The nanobody in this example covers a surface formed by a helical stretch, a proline-containing loop and the strand that follows it. The surface mixes nonpolar side chains with charged groups, glutamines and exposed backbone, and belongs to an ABM domain-containing protein from a Solirubrobacterales bacterium. All structures and binding effects described here are predicted by computation, and none has been measured.

Target sequence: MAVGLRIKFEGGTQEQYDALHSHMGVDQNPPQGLIFHSAGPIEGGWGVIDFWQSREAFDRFVQSRLQPALQELGDRTMQTPPDVREFPVHNITKP

Starting nanobody: QVQLVESGGGLVQAGGSLRLSCAASGSIISLYDMGWYRQAPGKERELVAAIRSSDGSTYYADSVKGRFTISRDNAKNTVYLQMNSLKPEDTAVYYCAAKFTFGPKYYWGQGTQVTVSS

Predicted starting complex, target first:
């Protein structure tokens, strides 16, 4: 089942996000099962809104790509864990 | 921020089994190293078992090896501790803990009491 994820990195900055995003090469090599990724500033930090084909696909991305990138970058990226709110996706309309 | 709630504690006779659960909310457990700690009265809190987020590798204290098994179910956002062959010295409050890879901060549950009668 497709899922939406509302993610907040408390205190996160554009520079921290850009380091992580570019390190993983997401634009050049999108993760399997990613439907749509968006990111931008929000009150109190940095926001991400994702849609994935399944929660399992997101968890595989976390384990295989996100966690290694966080380990390698260390203090060059977000230092606190994100708040994450998951919801089941009933519908997606694409332009 | 991640919130952890333990359950499954109770009173059990020596040699018995219990399964502890740690339900996480506010985040996703695949982002954390997860562990179980315990603290008996008058003793320091000790690490009992852990499971790494990156590769799923596990650690066990010598006192529980072969008897306890940590596992996780990412879909249910839950970590488990299966405790077999329980001994009176396993009596303690058991705490679930989560640690993000680079922060020094641990996030703790409220604890669940396990009491093993002889």
């Amino acid at each position: 089942m497709a899922v939406g994820l509302r993610i907040k990195f408390e205190g996160g900055t554009q520079e921290q996000y850009d380091a992580l995003h570019s390190h993983m090469g997401v634009d050049q090599n999108p993760p399997q099962g990613l439907i749509f990724h968006s990111a931008g500033p929000i009150e109190g930090g940095w926001g991400v809104i994702d849609f994935w084909q399944s929660r399992e696909a997101f968890d595989r991305f976390v384990q295989s790509r996100l966690q290694p990138a966080l380990q390698e970058l260390g203090d060059r990226t977000m230092q606190t864990p994100p708040d994450v709110r998951e919801f089941p996706v009933h519908n997606i309309t694409k332009p | 921020q991640v919130q952890l709630v333990e359950s499954g504690g109770g009173l059990v006779q020596a040699g018995g089994s219990l399964r502890l659960s740690c339900a996480a909310s506010g985040s996703i457990i695949s982002l954390y190293d997860m562990g179980w700690y315990r603290q008996a009265p008058g003793k320091e809190r000790e690490l009992v078992a852990a499971i790494r987020s990156s590769d799923g590798s596990t650690y066990y204290a010598d006192s529980v090896k072969g008897r306890f098994t940590i596992s996780r179910d990412n879909a249910k956002n839950t970590v488990y501790l299966q405790m077999n062959s329980l001994k009176p010295e396993d009596t303690a409050v058991y705490y679930c803990a989560a640690k993000f890879t680079f922060g020094p901060k641990y996030y703790w549950g409220q604890g669940t009491q396990v009491t093993v009668s002889s």

Residues are numbered sequentially along each chain, not by an antibody scheme. At the start, the binder's CDR1 reaches from target R55 and D59 to P82 and V84, CDR2 touches Q63 and Q67, and CDR3 lies against L70, Q71 and the Q79–P82 loop. Each step is compared with the parent sequence, the best design up to that point.

## Step 1: D55E

D55E leaves predicted affinity about the same. Binder D55, in CDR2, only grazes target Q63, and the longer glutamate finds no steady partner. Hydrogen bonds from binder S54 to target Q63 and from binder T101 to target Q67 disappear at no evident cost. The parent sequence is retained.

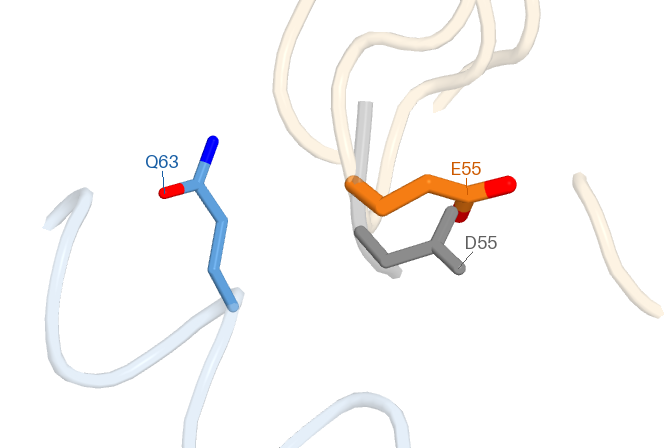
D55E near target Q63, with the old side chain in gray, the new one in orange and target residues in blue. These views use one predicted model apiece and draw its polar contacts as dashes; only those that persist from model to model count as bonds in the text.

## Step 2: I28F/L31V

The CDR1 pair I28F/L31V is expected to reduce affinity. F28 keeps the isoleucine's contacts with target R55, F58 and V84 and adds L5. The shorter V31 still touches target P82 but loses both the packing on V62 and a backbone hydrogen bond to Q67. Binder S30 and S54 also lose hydrogen bonds. These losses may outweigh the added contact, although neither substitution is tested alone. Both are discarded.

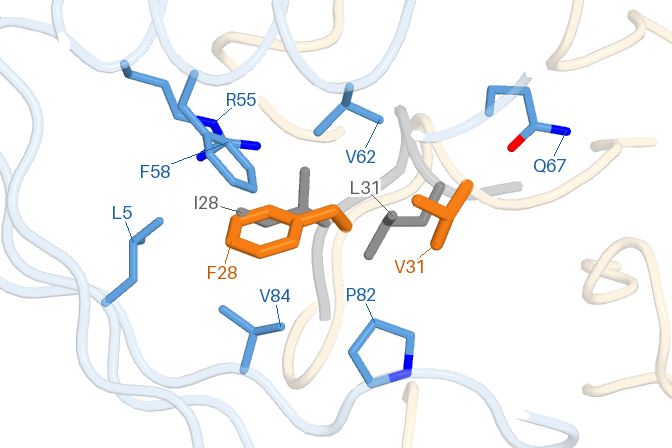
I28F/L31V among target L5, R55, F58, V62, Q67, P82 and V84.

## Step 3: G103L

With G103L, predicted affinity is much higher. The CDR3 glycine has no side chain and hardly reaches target Q79, whereas leucine packs against Q79 and T80. Even polar residues offer carbon surface, and covering it probably explains the gain, which comes despite binder F102 losing contact with target Q71. This variant becomes the parent sequence.

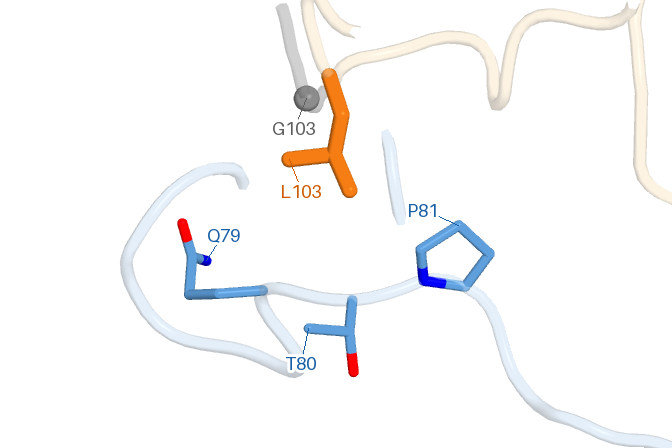
G103L beside target Q79, T80 and P81.

## Step 4: S27R

S27R is expected to reduce affinity sharply. In CDR1, the serine donates a hydrogen bond to the backbone of target P82. Arginine instead lies along target D83 and R85, forming a salt bridge with the first while approaching the like charge of the second. Backbone hydrogen bonds from binder Q1 to target D83 and binder G26 to target V84 are lost. The long side chain seems to disturb the close fit against the strand, and S27 stays.

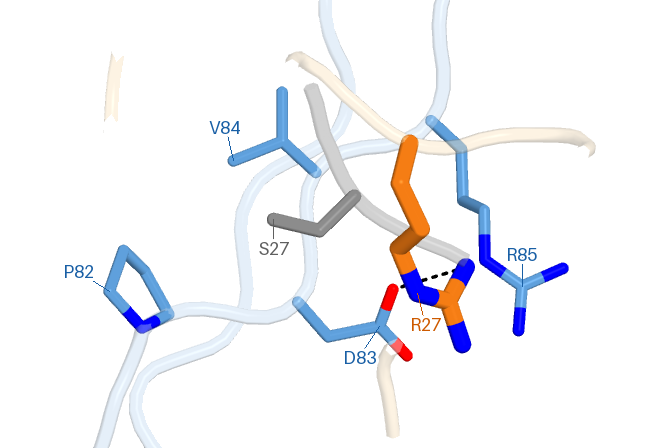
S27R next to target P82, D83, V84 and R85.

## Step 5: L31I/F102P

Predicted affinity is higher with L31I/F102P. In CDR1, I31 keeps target V62 and adds D59, giving up the leucine's contacts with P82 and Q67. In CDR3, P102 packs on the helix at target Q67, L70 and Q71, where phenylalanine touched L70 and G74. Proline may also steady the loop.

The pairing with the strand changes too: the backbone hydrogen bond to target V84 passes from binder G26 to I28, and binder S27 now bonds to the backbone of V84 instead of P82. The benefit cannot be assigned to either substitution, and both enter the parent sequence.

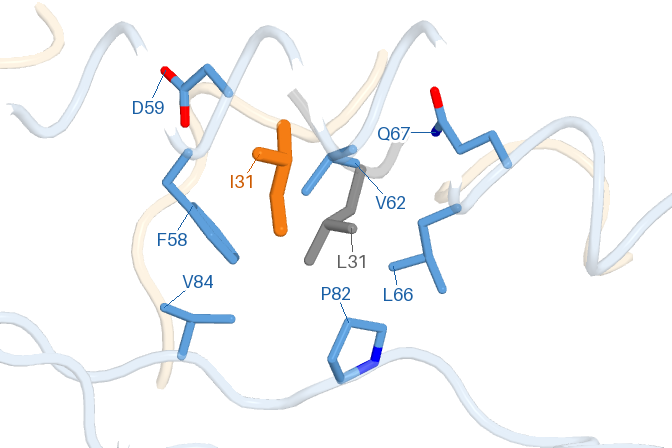
L31I with target F58, D59, V62, L66, Q67, P82 and V84.

## Step 6: Y107R

Y107R has little effect on predicted affinity. The CDR3 tyrosine rests on target P81, while arginine makes only marginal contact. Binder Y32 also loses a hydrogen bond to the backbone of target P82. Aromatic rings often pack well on proline, but this particular pairing appears dispensable. With no gain, Y107 is kept.

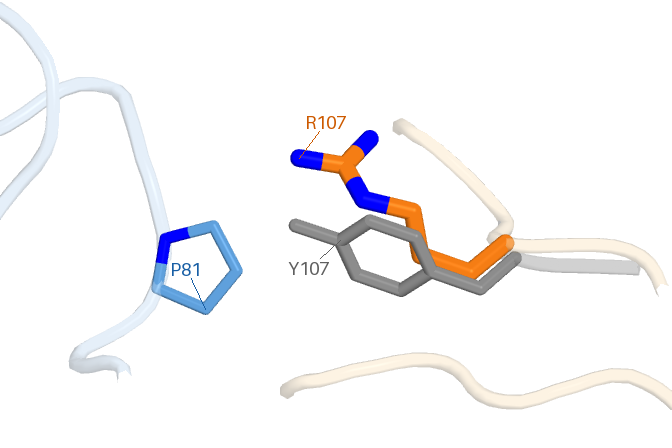
Y107R beside target P81.

## Step 7: S30H

Predicted affinity is essentially unchanged by S30H. The CDR1 serine hydrogen-bonds to target R55 and D59. Histidine packs against both and preserves the bond to D59, while binder I28 loses its contacts with target R55 and F58. The gains and losses plausibly cancel, and the parent sequence keeps S30.

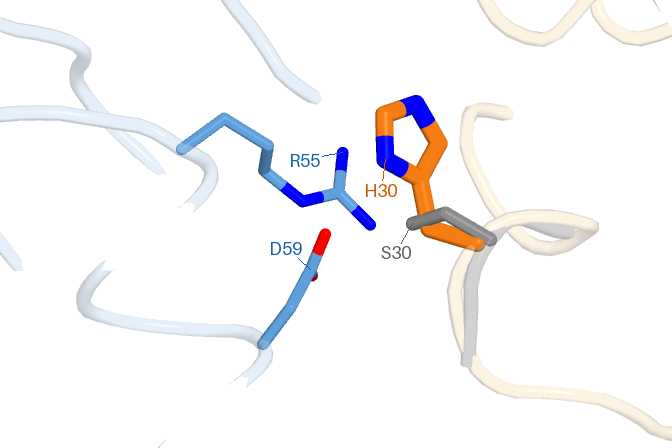
S30H with target R55 and D59.

## Step 8: S27P

S27P yields about the same predicted affinity as the parent sequence. Serine packs on target D83 and hydrogen-bonds to the backbone of V84. Proline cannot donate that bond, but it packs on D83 and R85. Its tolerance suggests that compactness matters more here than the hydroxyl does. The substitution is not carried forward.

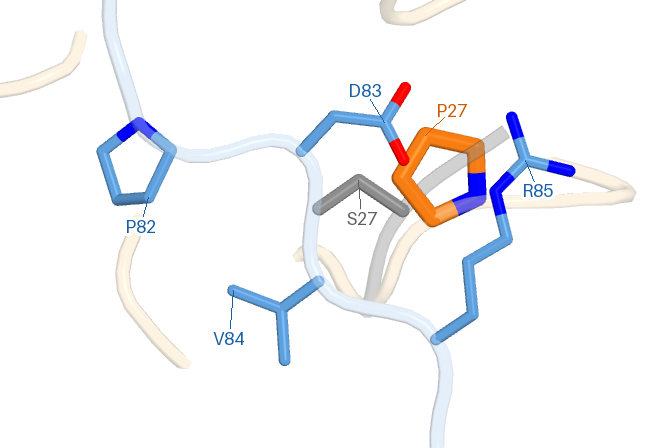
S27P along target P82, D83, V84 and R85.

## Step 9: G26R

G26R is expected to enhance affinity. Where the CDR1 glycine only skims the strand, arginine packs along target D83, V84 and R85 and forms a salt bridge with D83, although it also nears the positive charge of R85. Binder S27 settles against target V84 and makes backbone hydrogen bonds to V84 and R55, while binder Q1 loses its bond to D83.

Arginine at position 27 meets the same charged pair in step 4 with the opposite result. The difference may be that position 26 lets it reach D83 while a small neighbor stays close to the strand. R26 joins the parent sequence.

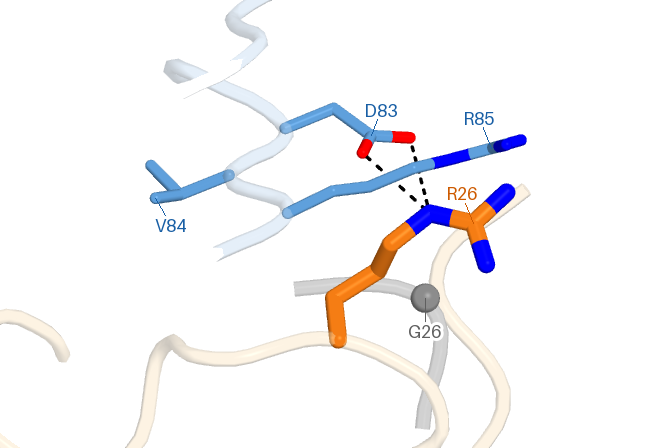
G26R along target D83, V84 and R85.

## Step 10: L103K

L103K lowers predicted affinity greatly. Leucine in this parent sequence covers target Q79, T80 and P81. Lysine retains only Q79 and forms a salt bridge with target D75. The whole binder shifts, and its R26 no longer packs on target D83 or V84. An exposed ion pair competes with water and seems a poor replacement for the nonpolar packing. L103 remains.

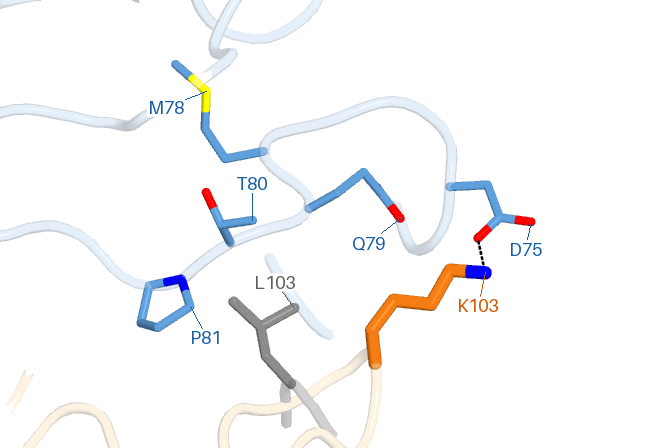
L103K with target D75, M78, Q79, T80 and P81.

## Step 11: Y32K

Predicted affinity is far lower with Y32K. The CDR1 tyrosine packs on target P81 and hydrogen-bonds to the backbone of P82. The lysine variant has no reliably modelled binding position, so its contacts cannot be described. A flexible, charged chain is probably a poor substitute for a ring that holds a hydroxyl in place. Y32 is retained.

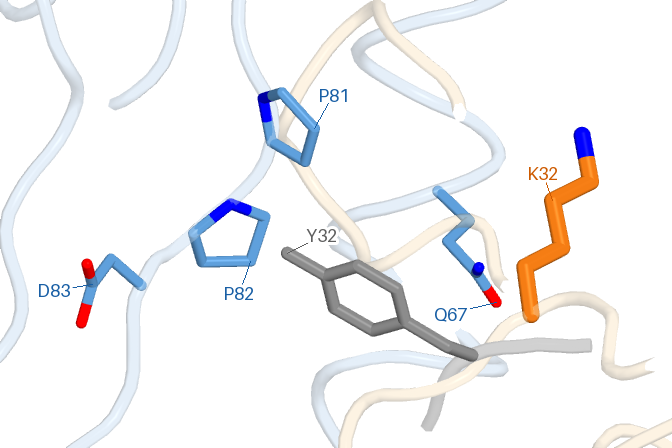
Y32K, with the variant laid onto the parent's pose, near target Q67, P81, P82 and D83.

## Step 12: S27F

S27F is expected to reduce affinity substantially. By now the serine packs on target V84 and hydrogen-bonds with R55, V84 and E86. Phenylalanine scarcely contacts the strand, and binder R26 loses its salt bridge with target D83 and its packing on D83 and V84. New contacts from binder I28 do not appear to compensate. The ring is probably too bulky for this position, and it is rejected.

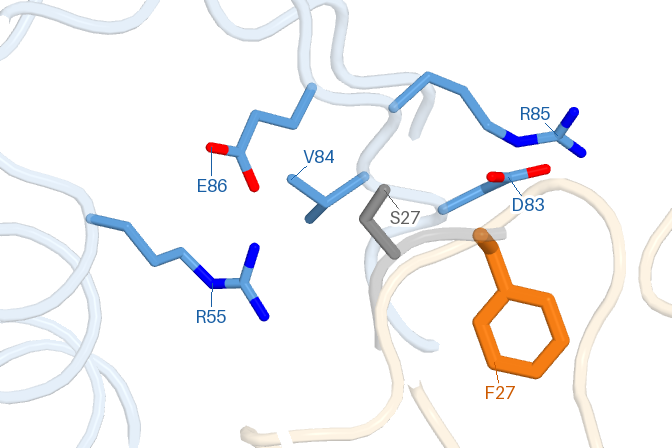
S27F near target R55, D83, V84, R85 and E86.

## Step 13: S30G/P102F

The combination S30G/P102F gives much lower predicted affinity. Glycine in CDR1 removes the hydrogen bonds to target R55 and D59. Phenylalanine, restored in CDR3, touches target Q67 and Q71 but misses L70, which the proline covers. Binder T101 also loses its backbone hydrogen bond to target Q67. Either substitution could account for the decline, and neither is adopted.

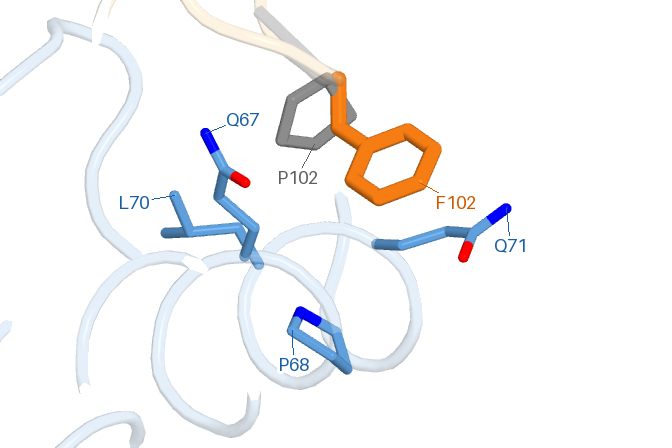
P102F beside target Q67, P68, L70 and Q71.

## Step 14: S30D/S53F

S30D/S53F is expected to reduce affinity severely. Binder S30 bonds to target R55 and D59, whereas binder S53, in CDR2, has only slight contact with target Q63. The variant cannot be placed on the target with confidence. Aspartate might be repelled by D59, or phenylalanine might crowd the interface, but there are no dependable contacts to distinguish these explanations. Both serines stay.

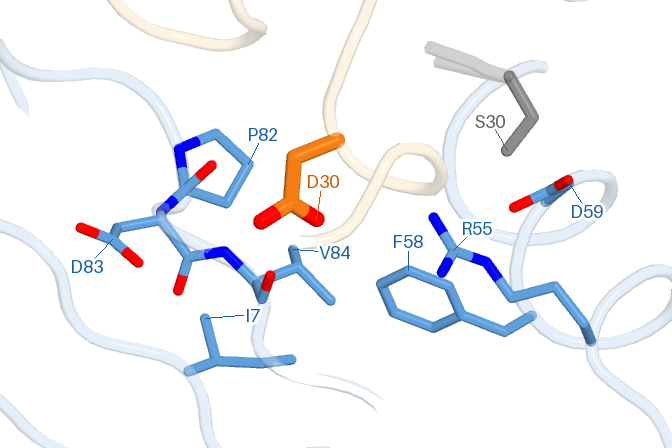
S30D, with the variant laid onto the parent's pose, among target I7, R55, F58, D59, P82, D83 and V84.

## Step 15: Y32F/P102L

Predicted affinity falls steeply with Y32F/P102L. F32 still packs on target P81 but lacks the hydroxyl that bonds to the P82 backbone. L102 keeps target Q71 and loses L70, and binder T101 again loses its backbone bond to target Q67. The hydroxyl cannot be singled out, especially since its bond vanishes in step 6 with little consequence. The parent sequence is unchanged.

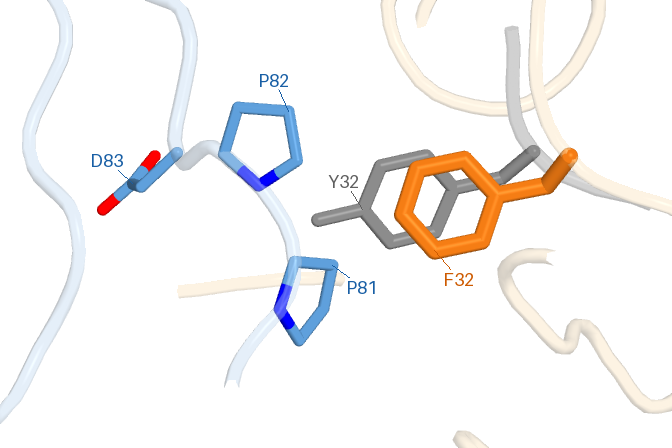
Y32F beside target P81, P82 and D83.

## Step 16: S27L

With S27L, predicted affinity is much lower. Leucine makes only faint contact with target V84 and none of the serine's hydrogen bonds, and binder R26 loses its packing on V84. Arginine, phenylalanine and leucine differ in chemistry yet all fare poorly here, while proline is tolerated in an earlier parent sequence. Size is the likeliest common cause, and S27 is kept.

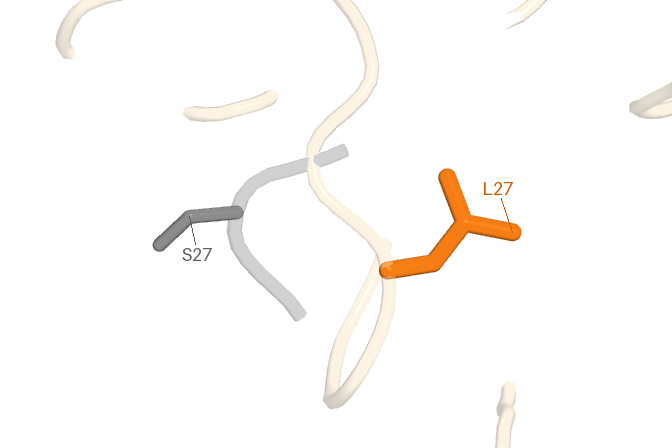
S27L, with the old binder laid onto the new pose and no target residue close enough to be drawn.

## Step 17: F100Y

F100Y is expected to reduce affinity strongly. The CDR3 phenylalanine spans helix and loop, touching target V62, Q67, L70, P81 and P82. Tyrosine loses V62 and Q67 and gains T80. The binder shifts, breaking the salt bridge between its R26 and target D83. The added hydroxyl probably fits poorly in this largely nonpolar site, so F100 stays.

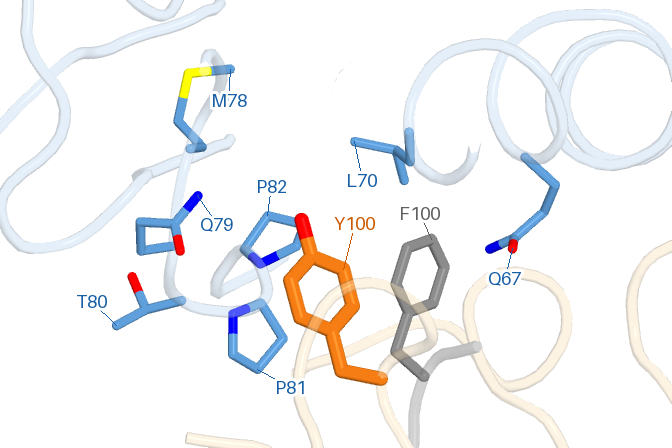
F100Y among target Q67, L70, M78, Q79, T80, P81 and P82.

The best design is therefore the parent sequence from step 9, which carries G26R/L31I/F102P/G103L. Its predicted affinity is much higher than that of the starting nanobody, and its interface is modelled with confidence.

Final nanobody: QVQLVESGGGLVQAGGSLRLSCAASRSIISIYDMGWYRQAPGKERELVAAIRSSDGSTYYADSVKGRFTISRDNAKNTVYLQMNSLKPEDTAVYYCAAKFTPLPKYYWGQGTQVTVSS

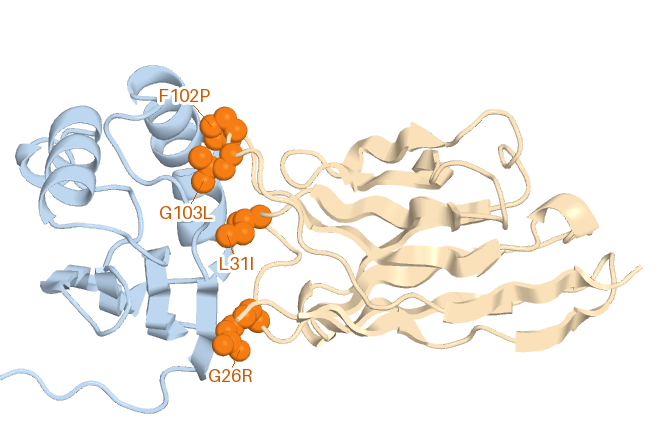
The final complex, with the target in pale blue, the binder in pale orange and the side chains that differ from the start as orange spheres.

For this target, the predictions favor nonpolar packing across the helix and adjoining loop. Binder F100 lies between target V62, L70 and the two loop prolines, L103 covers target Q79–P81, and Y32 supplies a ring against P81 and a hydroxyl for the P82 backbone. Binder I31 and P102, favored as a pair, rest on the helix.

Along the strand, the predictions favor arginine at binder position 26 to meet target D83, with a small residue at 27, preferably serine, close to V84. Position 30 appears to suit a hydrogen-bond donor for target D59, either serine or histidine. Binder positions 55 and 107 tolerate the substitutions tried. The changes to avoid are bulky side chains at 27, lysine at 32 or 103, and a hydroxyl on the ring at 100. A new salt bridge does not appear to repay the loss of close packing or backbone hydrogen bonds.